Biochemist: The target is competence protein J (ComJ) from Methylobacterium, possibly a single domain of it: MLITEFNVTVTHAQVVVFERPPKAYEWTDDHVAQGFLFSPGDVSFGVPDHDGVCRIQIYSNEKFVLDDLCLWAVQIPFEVRGDFIDVGTVSETRKVHIDRDNYNLTFSAYDGLGIDGDCTFLLKLFFSNDTNPSFAIIKNGIGVTTDRVLRVDADEMS

The starting minibinder is: GRVWLQPLLDGFLAVWYEDDDGNLSAVAFDPRERRDFRDDREYARELARRAAREYYRRFGVELSEELAREIERELDEELERRR

Backbone model:
Amino acid sequence: MLITEFNVTVTHAQVVVFERPPKAYEWTDDHVAQGFLFSPGDVSFGVPDHDGVCRIQIYSNEKFVLDDLCLWAVQIPFEVRGDFIDVGTVSETRKVHIDRDNYNLTFSAYDGLGIDGDCTFLLKLFFSNDTNPSFAIIKNGIGVTTDRVLRVDADEMS
Amino acid sequence: GRVWLQPLLDGFLAVWYEDDDGNLSAVAFDPRERRDFRDDREYARELARRAAREYYRRFGVELSEELAREIERELDEELERRR
Repeated sequence: MLITEFNVTVTHAQVVVFERPPKAYEWTDDHVAQGFLFSPGDVSFGVPDHDGVCRIQIYSNEKFVLDDLCLWAVQIPFEVRGDFIDVGTVSETRKVHIDRDNYNLTFSAYDGLGIDGDCTFLLKLFFSNDTNPSFAIIKNGIGVTTDRVLRVDADEMS
Repeated sequence: GRVWLQPLLDGFLAVWYEDDDGNLSAVAFDPRERRDFRDDREYARELARRAAREYYRRFGVELSEELAREIERELDEELERRR
């Protein structure tokens, strides 16, 4: 079920999703290649380097289904423990209500052609309830280029 | 701590700051911009001013002097560390 959608200007090549304030974690080459930087309650997803507008759509209670229009997609576990999460870019987030549960969170990218606001990408976030959520590269593409074991941890900036 | 720094993919940094009411904001900056300023403290003060403007834009509330000084201090320390 589509919960909400909004346009954001994507700067610094990332979209953030967090329940807790972000910490000073380092993007390593492995994190860049796999398209995400994960810690419990705090994830950043890579978006190819551009200054531009994207449409974000957030779905809950719906499984992600891969189709031929998907440009790239990654999945991570995400536990919602409070009433709201923050979704957006580094300098602009919006609070979104998602029911408390354990999720497979799938970040998937689509061509933004035809969407109001001159969007480069349509970015979909699927919160799919799962008792055993996992990390996975669903589809490699311009945003995800790894063929290696995923980094499921993060290094703090010292 | 209620002020944090985050390295970004493109070599920029973000400074995140949260008040006692849980209002959270951030400002991204390119640390190479430092060369346009006389010293680290002057640049950190400018960045703290940007943070205050962004905070007001988002929340309609003035950033407290205490939090503004904490932002400036964290930025000054980070700029010094990167020398």

Structural biologist: Binding has not been measured; all structures and effects here come from computational prediction.

Biochemist: Assume A14L is introduced on the binder's second strand, where the alanine only grazes target V90. Is binding predicted to drop?

Structural biologist: Yes, it's predicted to drop, and the starting design remains the incumbent. The mutant can't be placed reliably on the target. Leucine may be too bulky for the space beside V90.

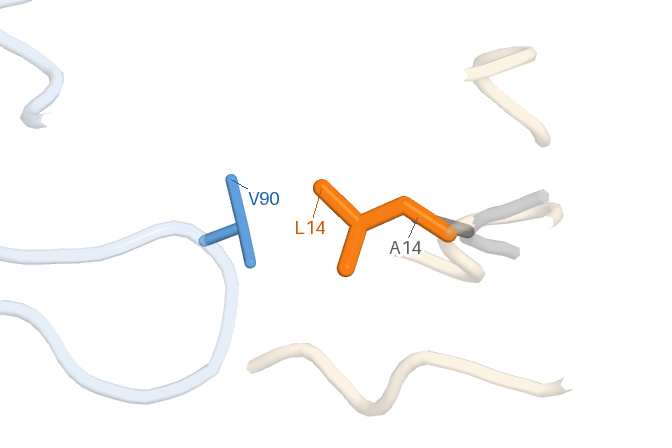
A14L beside target V90, with the old side chain gray, the new one orange and target residues blue. The close-ups each come from a single predicted structure, whose polar contacts are dashed; some don't hold up in repeat predictions, and the text doesn't count them.

Biochemist: Now take P7S with R58K. The first-strand proline lies against target A24, Y25, E26 and M157; the second-helix arginine hydrogen-bonds to the target's T93 backbone. Does this mutant retain, exceed or fall short of the incumbent's predicted binding?

Structural biologist: It exceeds it and takes over. Binder S7 hydrogen-bonds to the target's Y25 backbone, and K58 to its S91 backbone. Binder Q6 gains a hydrogen bond to target S44, E18 a salt bridge to target K95, and A14 firmer contact with target V90, while L9 leaves target A13. Replacing proline frees a backbone NH, which may suit a strand, but the mutations share the credit.

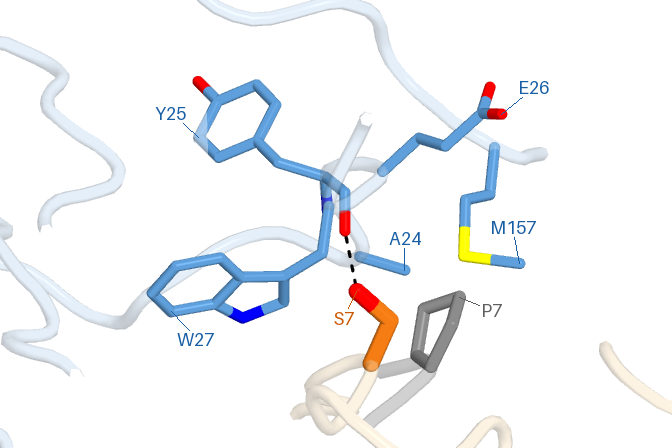
P7S with target A24, Y25, E26, W27 and M157.

Biochemist: Predict the consequence of E18K, L24A, A26G and A28I for target engagement. E18 pairs with target K95. On the third strand, L24 contacts target F18, D86 and T93, A26 skims target V90, and A28 meets target H12.

Structural biologist: Probably much weaker engagement, with no dependable binding mode, so none is kept. Trimming L24 removes hydrophobic surface, glycine can loosen a strand, and isoleucine may crowd the histidine. Their effects can't be separated.

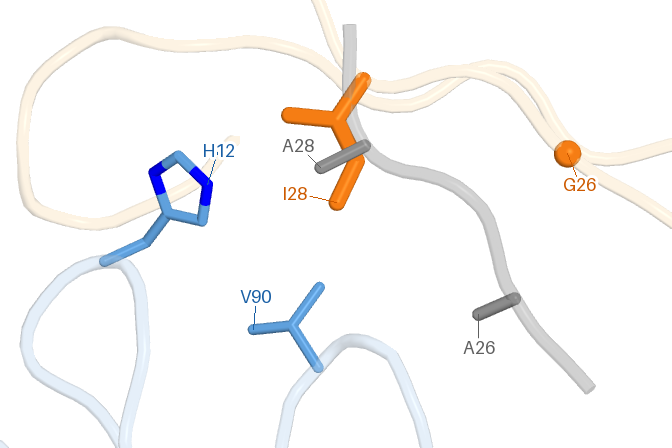
A28I and A26G with target H12 and V90.

Biochemist: Suppose we introduce W4V and A14V. The first-strand tryptophan rests against target F18, P21 and P22, and the alanine against target V90. Is a drop in binding expected?

Structural biologist: Yes, so the incumbent stays. The mutant's placement is uncertain. Valine at 4 loses the ring that covered the prolines, and position 14 may again resist enlargement; either could be responsible.

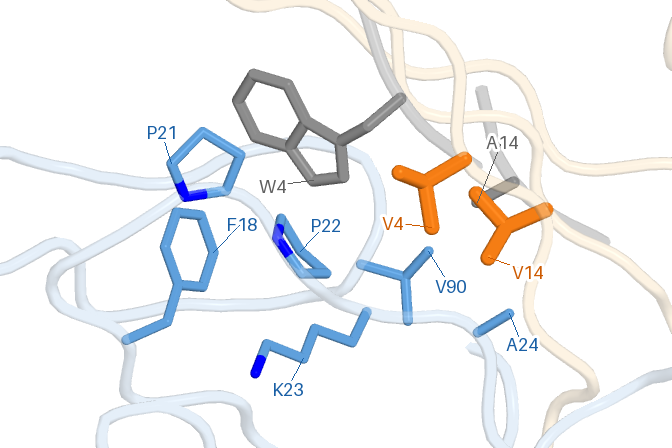
W4V and A14V with target F18, P21, P22, K23, A24 and V90.

Biochemist: E78, in the binder's third helix, has no lasting target contact. Is E78Q predicted to retain, exceed or fall short of the incumbent's binding?

Structural biologist: It roughly retains it and isn't adopted. Glutamine finds no stable partner either, so this charge seems unimportant. Binder A14 loses contact with target V90, without evident cost.

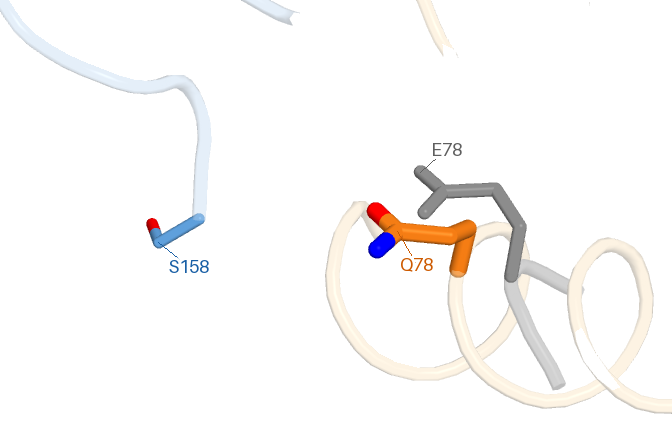
E78Q with target S158.

Biochemist: What do you predict for engagement with E18G, G22W and A28L? E18 has its salt bridge to target K95, third-strand G22 brushes that lysine, and A28 contacts target H12.

Structural biologist: Probably far weaker engagement, and we keep the incumbent. No convincing complex emerges. Glycine removes the salt bridge and may destabilize the strand, while both larger residues could clash. None can be blamed individually.

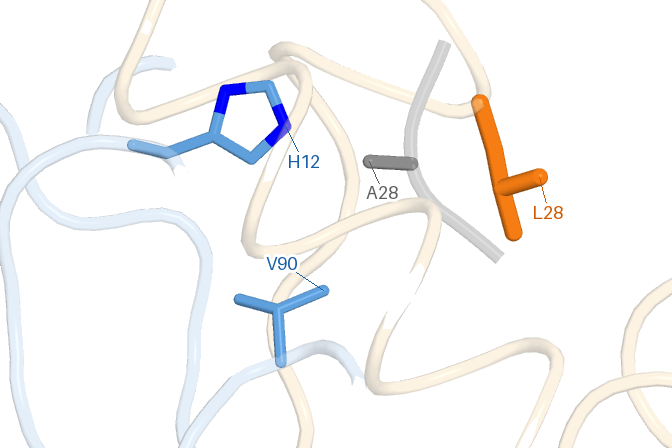
A28L with target H12 and V90, the mutant overlaid on the earlier design's pose.

Biochemist: Assume L8A and L9R are introduced. L8 ends the first strand, touching target H12, Q14 and V90. Loop residue L9 contacts target W27 and V32, and its backbone hydrogen-bonds to target Q14. Does predicted binding fall?

Structural biologist: Yes, it falls, and both are dropped. The model can't settle on an arrangement. Plausibly alanine leaves a cavity, or arginine puts a charge against a nonpolar patch.

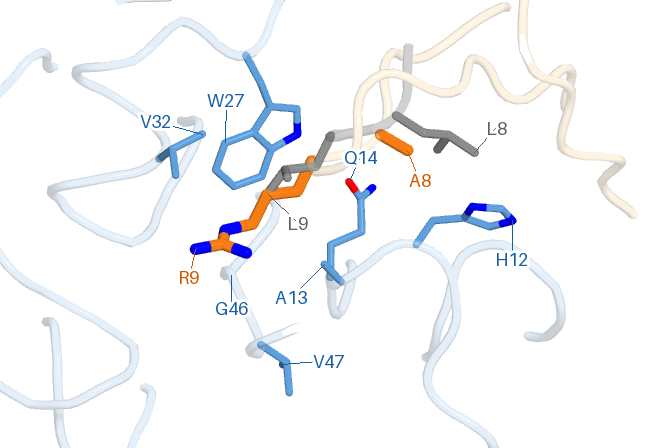
L9R and L8A with target H12, A13, Q14, W27, V32, G46 and V47.

Biochemist: Consider L5W, S7R and K58E. L5 lightly touches target P22, K23 and A24. S7 contacts target A24 and M157 and bonds to the Y25 backbone; K58 bonds to the target's S91 backbone. How does predicted binding compare with the incumbent's?

Structural biologist: It falls far short, without a trustworthy pose, so nothing carries forward. Glutamate can't donate lysine's hydrogen bond, and tryptophan or arginine might obstruct the first strand's approach, though the cause isn't isolated.

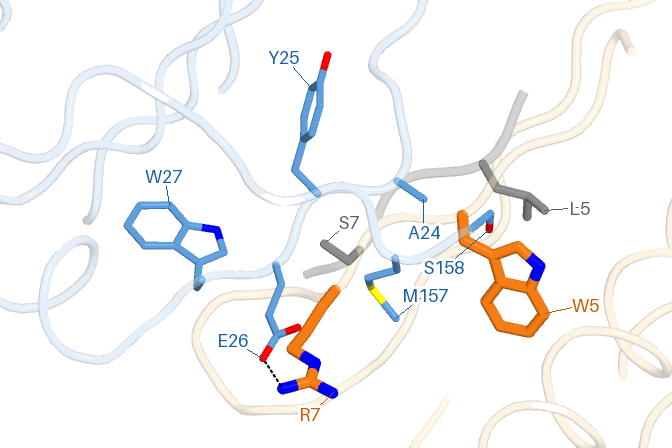
S7R and L5W with target A24, Y25, E26, W27, M157 and S158.

Biochemist: Predict the consequence of W4Y alone, where tryptophan covers target F18, P21 and P22.

Structural biologist: Probably no real change in engagement, so tryptophan stays. Tyrosine keeps only target P21, but binder W16 picks up target P22. A smaller aromatic seems adequate, perhaps because its neighbor compensates.

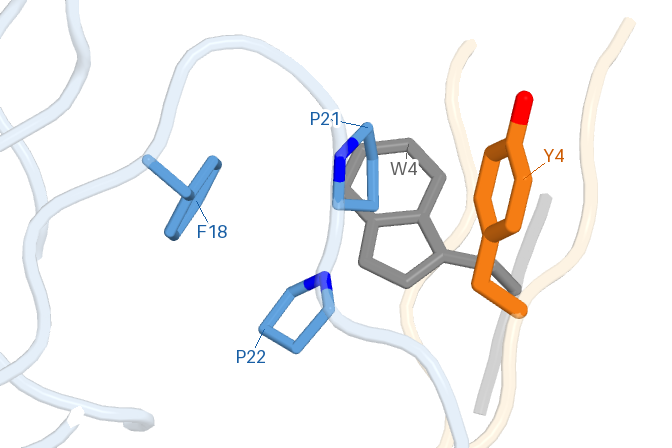
W4Y with target F18, P21 and P22.

Biochemist: Say we introduce L9F. The leucine sits against target W27 and V32, its backbone bonded to target Q14. Is binding predicted to drop?

Structural biologist: Yes, and the incumbent holds. The mutant has no well-defined position on the target. Hydrophobicity alone apparently isn't enough; the broad, rigid ring may not fit.

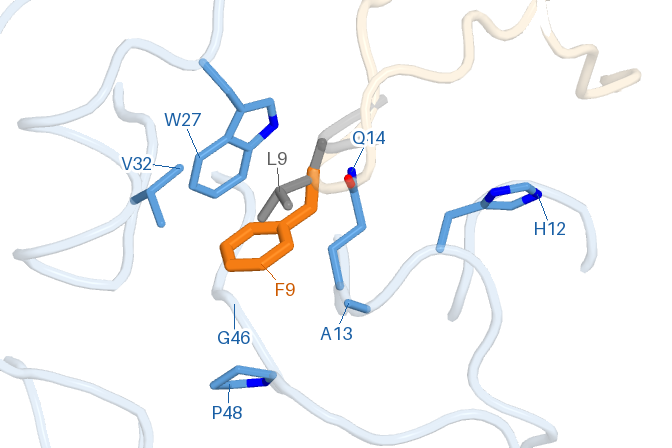
L9F with target H12, A13, Q14, W27, V32, G46 and P48.

Biochemist: Take G22N, where glycine hardly reaches target K95. Does it retain, exceed or fall short of the incumbent's predicted binding?

Structural biologist: It exceeds it and becomes the incumbent. Asparagine lies against that lysine, probably adding contact through a modest polar side chain that also tolerates many of glycine's backbone shapes.

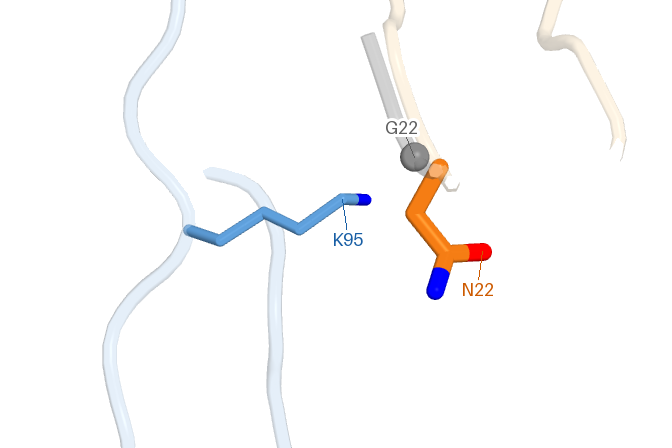
G22N with target K95.

Biochemist: What is the predicted consequence of Q6P, L9F, A28P and R82Y? Q6 hydrogen-bonds to target S44, L9 contacts target W27 and bonds to Q14, A28 meets target H12, and third-helix R82 grazes target M157.

Structural biologist: Probably much weaker engagement, with no credible docking, so all are discarded. L9F is already unfavorable alone. Prolines within strands may also disrupt the binder's sheet, and Q6P removes a hydrogen-bonding side chain.

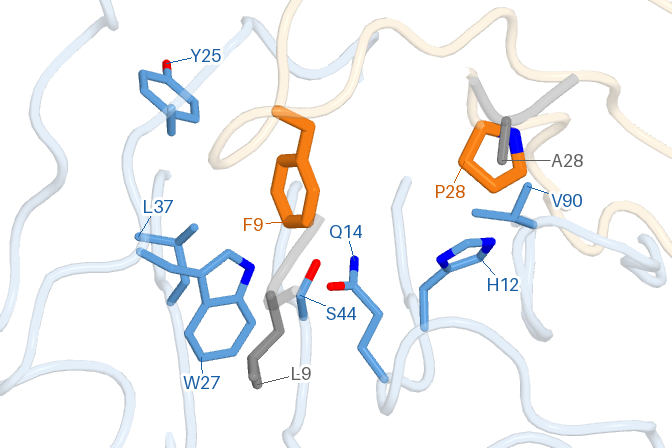
L9F and A28P with target H12, Q14, Y25, W27, L37, S44 and V90, the mutant overlaid on the earlier design's pose.

Biochemist: Assume W4F, L9P and E18R are introduced. W4 contacts target F18, P21 and P22; L9 touches target W27 and bonds to Q14. E18 pairs with target K95 but sits near the like-charged target D86. Is binding predicted to drop?

Structural biologist: No, it's predicted to rise, and all three are kept. F4 preserves tryptophan's contacts. P9 rests against target Q14 and W27, without the backbone hydrogen bond. R18 pairs with target D86, though now near the like-charged K95. Binder Q6 gains a hydrogen bond to target Q14, and A14 loses target V90. Compact proline may brace the loop, but no mutation can claim the gain alone.

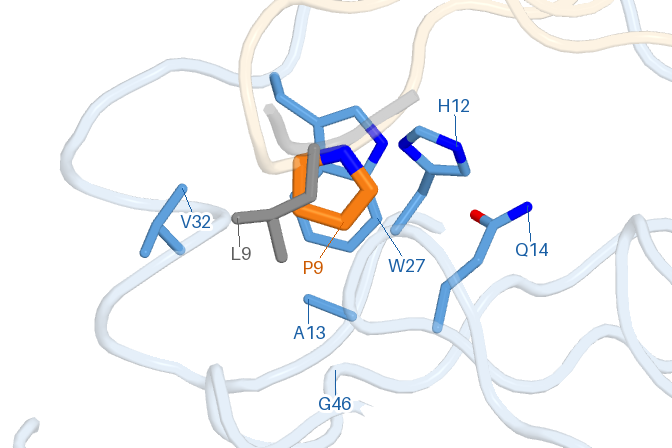
L9P with target H12, A13, Q14, W27, V32 and G46.

Biochemist: Take S7L, D36N, L47V and Y56R. S7 touches target A24 and hydrogen-bonds with target Y25 and W27. The others lie in the first two helices, without persistent target contacts. Is the incumbent's predicted binding retained, exceeded or missed?

Structural biologist: Exceeded, so this is the new incumbent. L7 contacts target E26 and pairs backbone to backbone with target Y25 and W27. Binder L5 shifts its backbone pairing from target A24 to Y25, and L24's backbone bonds to target T93, while Q6 leaves target P22 and P9 leaves target Q14. Leucine may favor strand pairing, though the helix mutations, still without steady contacts, could act indirectly.

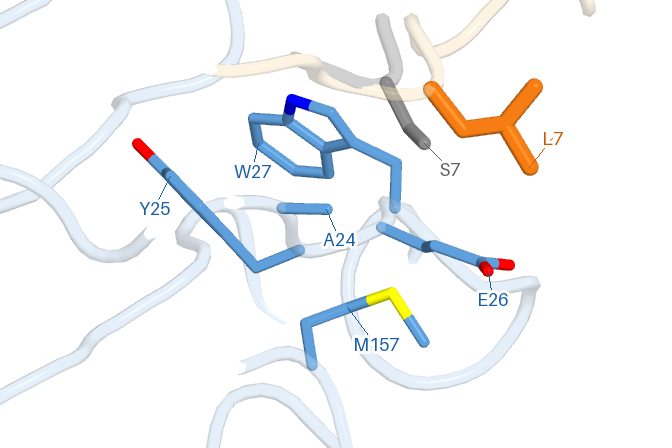
S7L with target A24, Y25, E26, W27 and M157.

Biochemist: Predict the consequence of D10N, F12M, N23H and R82Y. Loop residue D10 hydrogen-bonds to target H12, which second-strand F12 also contacts. N23 skims target K95, and R82 brushes target E26 and M157.

Structural biologist: Probably far weaker engagement, so the incumbent stands. The complex can't be modelled with confidence. Losing both a carboxylate and an aromatic ring around the histidine is a plausible cause, but the other mutations may contribute.

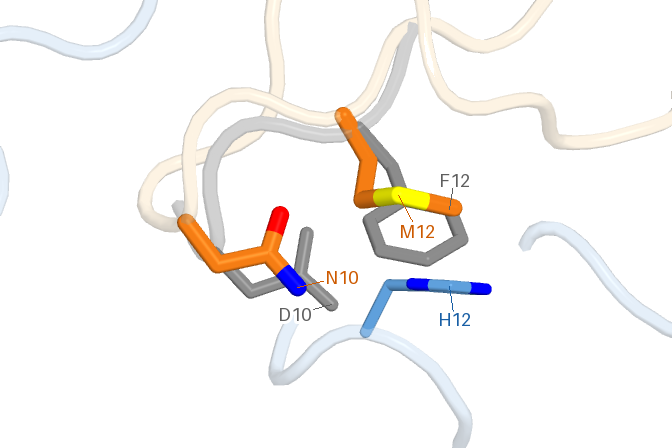
D10N and F12M with target H12, the mutant overlaid on the earlier design's pose.

Biochemist: Which design is best overall?

Structural biologist: The one carrying W4F, P7L, L9P, E18R, G22N, D36N, L47V, Y56R and R58K. It has a confidently modelled interface and is predicted to bind far better than the start: GRVFLQLLPDGFLAVWYRDDDNNLSAVAFDPRERRNFRDDREYAREVARRAAREYRRKFGVELSEELAREIERELDEELERRR

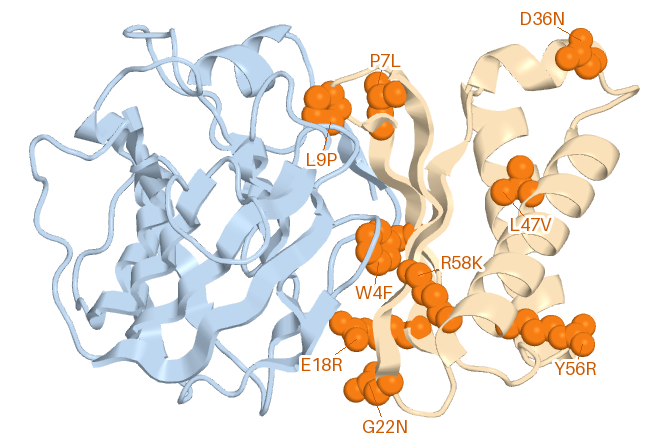
The whole final complex, target pale blue and binder pale orange, with side chains that differ from the start as orange spheres.

Biochemist: So what does this target want from a binder?

Structural biologist: The predictions favor a strand whose backbone, at binder positions 5 and 7, pairs with target Y25 and W27. Around it, they favor an aromatic at 4 against target F18 and P22, glutamine at 6 bonding to target Q14 and S44, leucine at 7, and compact proline at 9 against target W27.

Target H12 is surrounded by binder L8, D10, F12 and A28, combining nonpolar contact with a hydrogen-bonding carboxylate. Hydrophobic binder residues L8, W16, L24 and A26 cover the patch around target F18 and V90. Binder R18 pairs with target D86, K58 bonds to the target's S91 backbone, and asparagine is preferred to glycine at binder position 22. Many of these preferences rest on grouped mutations or modelled contacts alone.

The clearest things to avoid are leucine at binder position 14 and phenylalanine at 9. More tentatively, the predictions argue against replacing A28, trimming L8 or L24, introducing prolines or glycines into the strands, and disturbing the residues around target H12.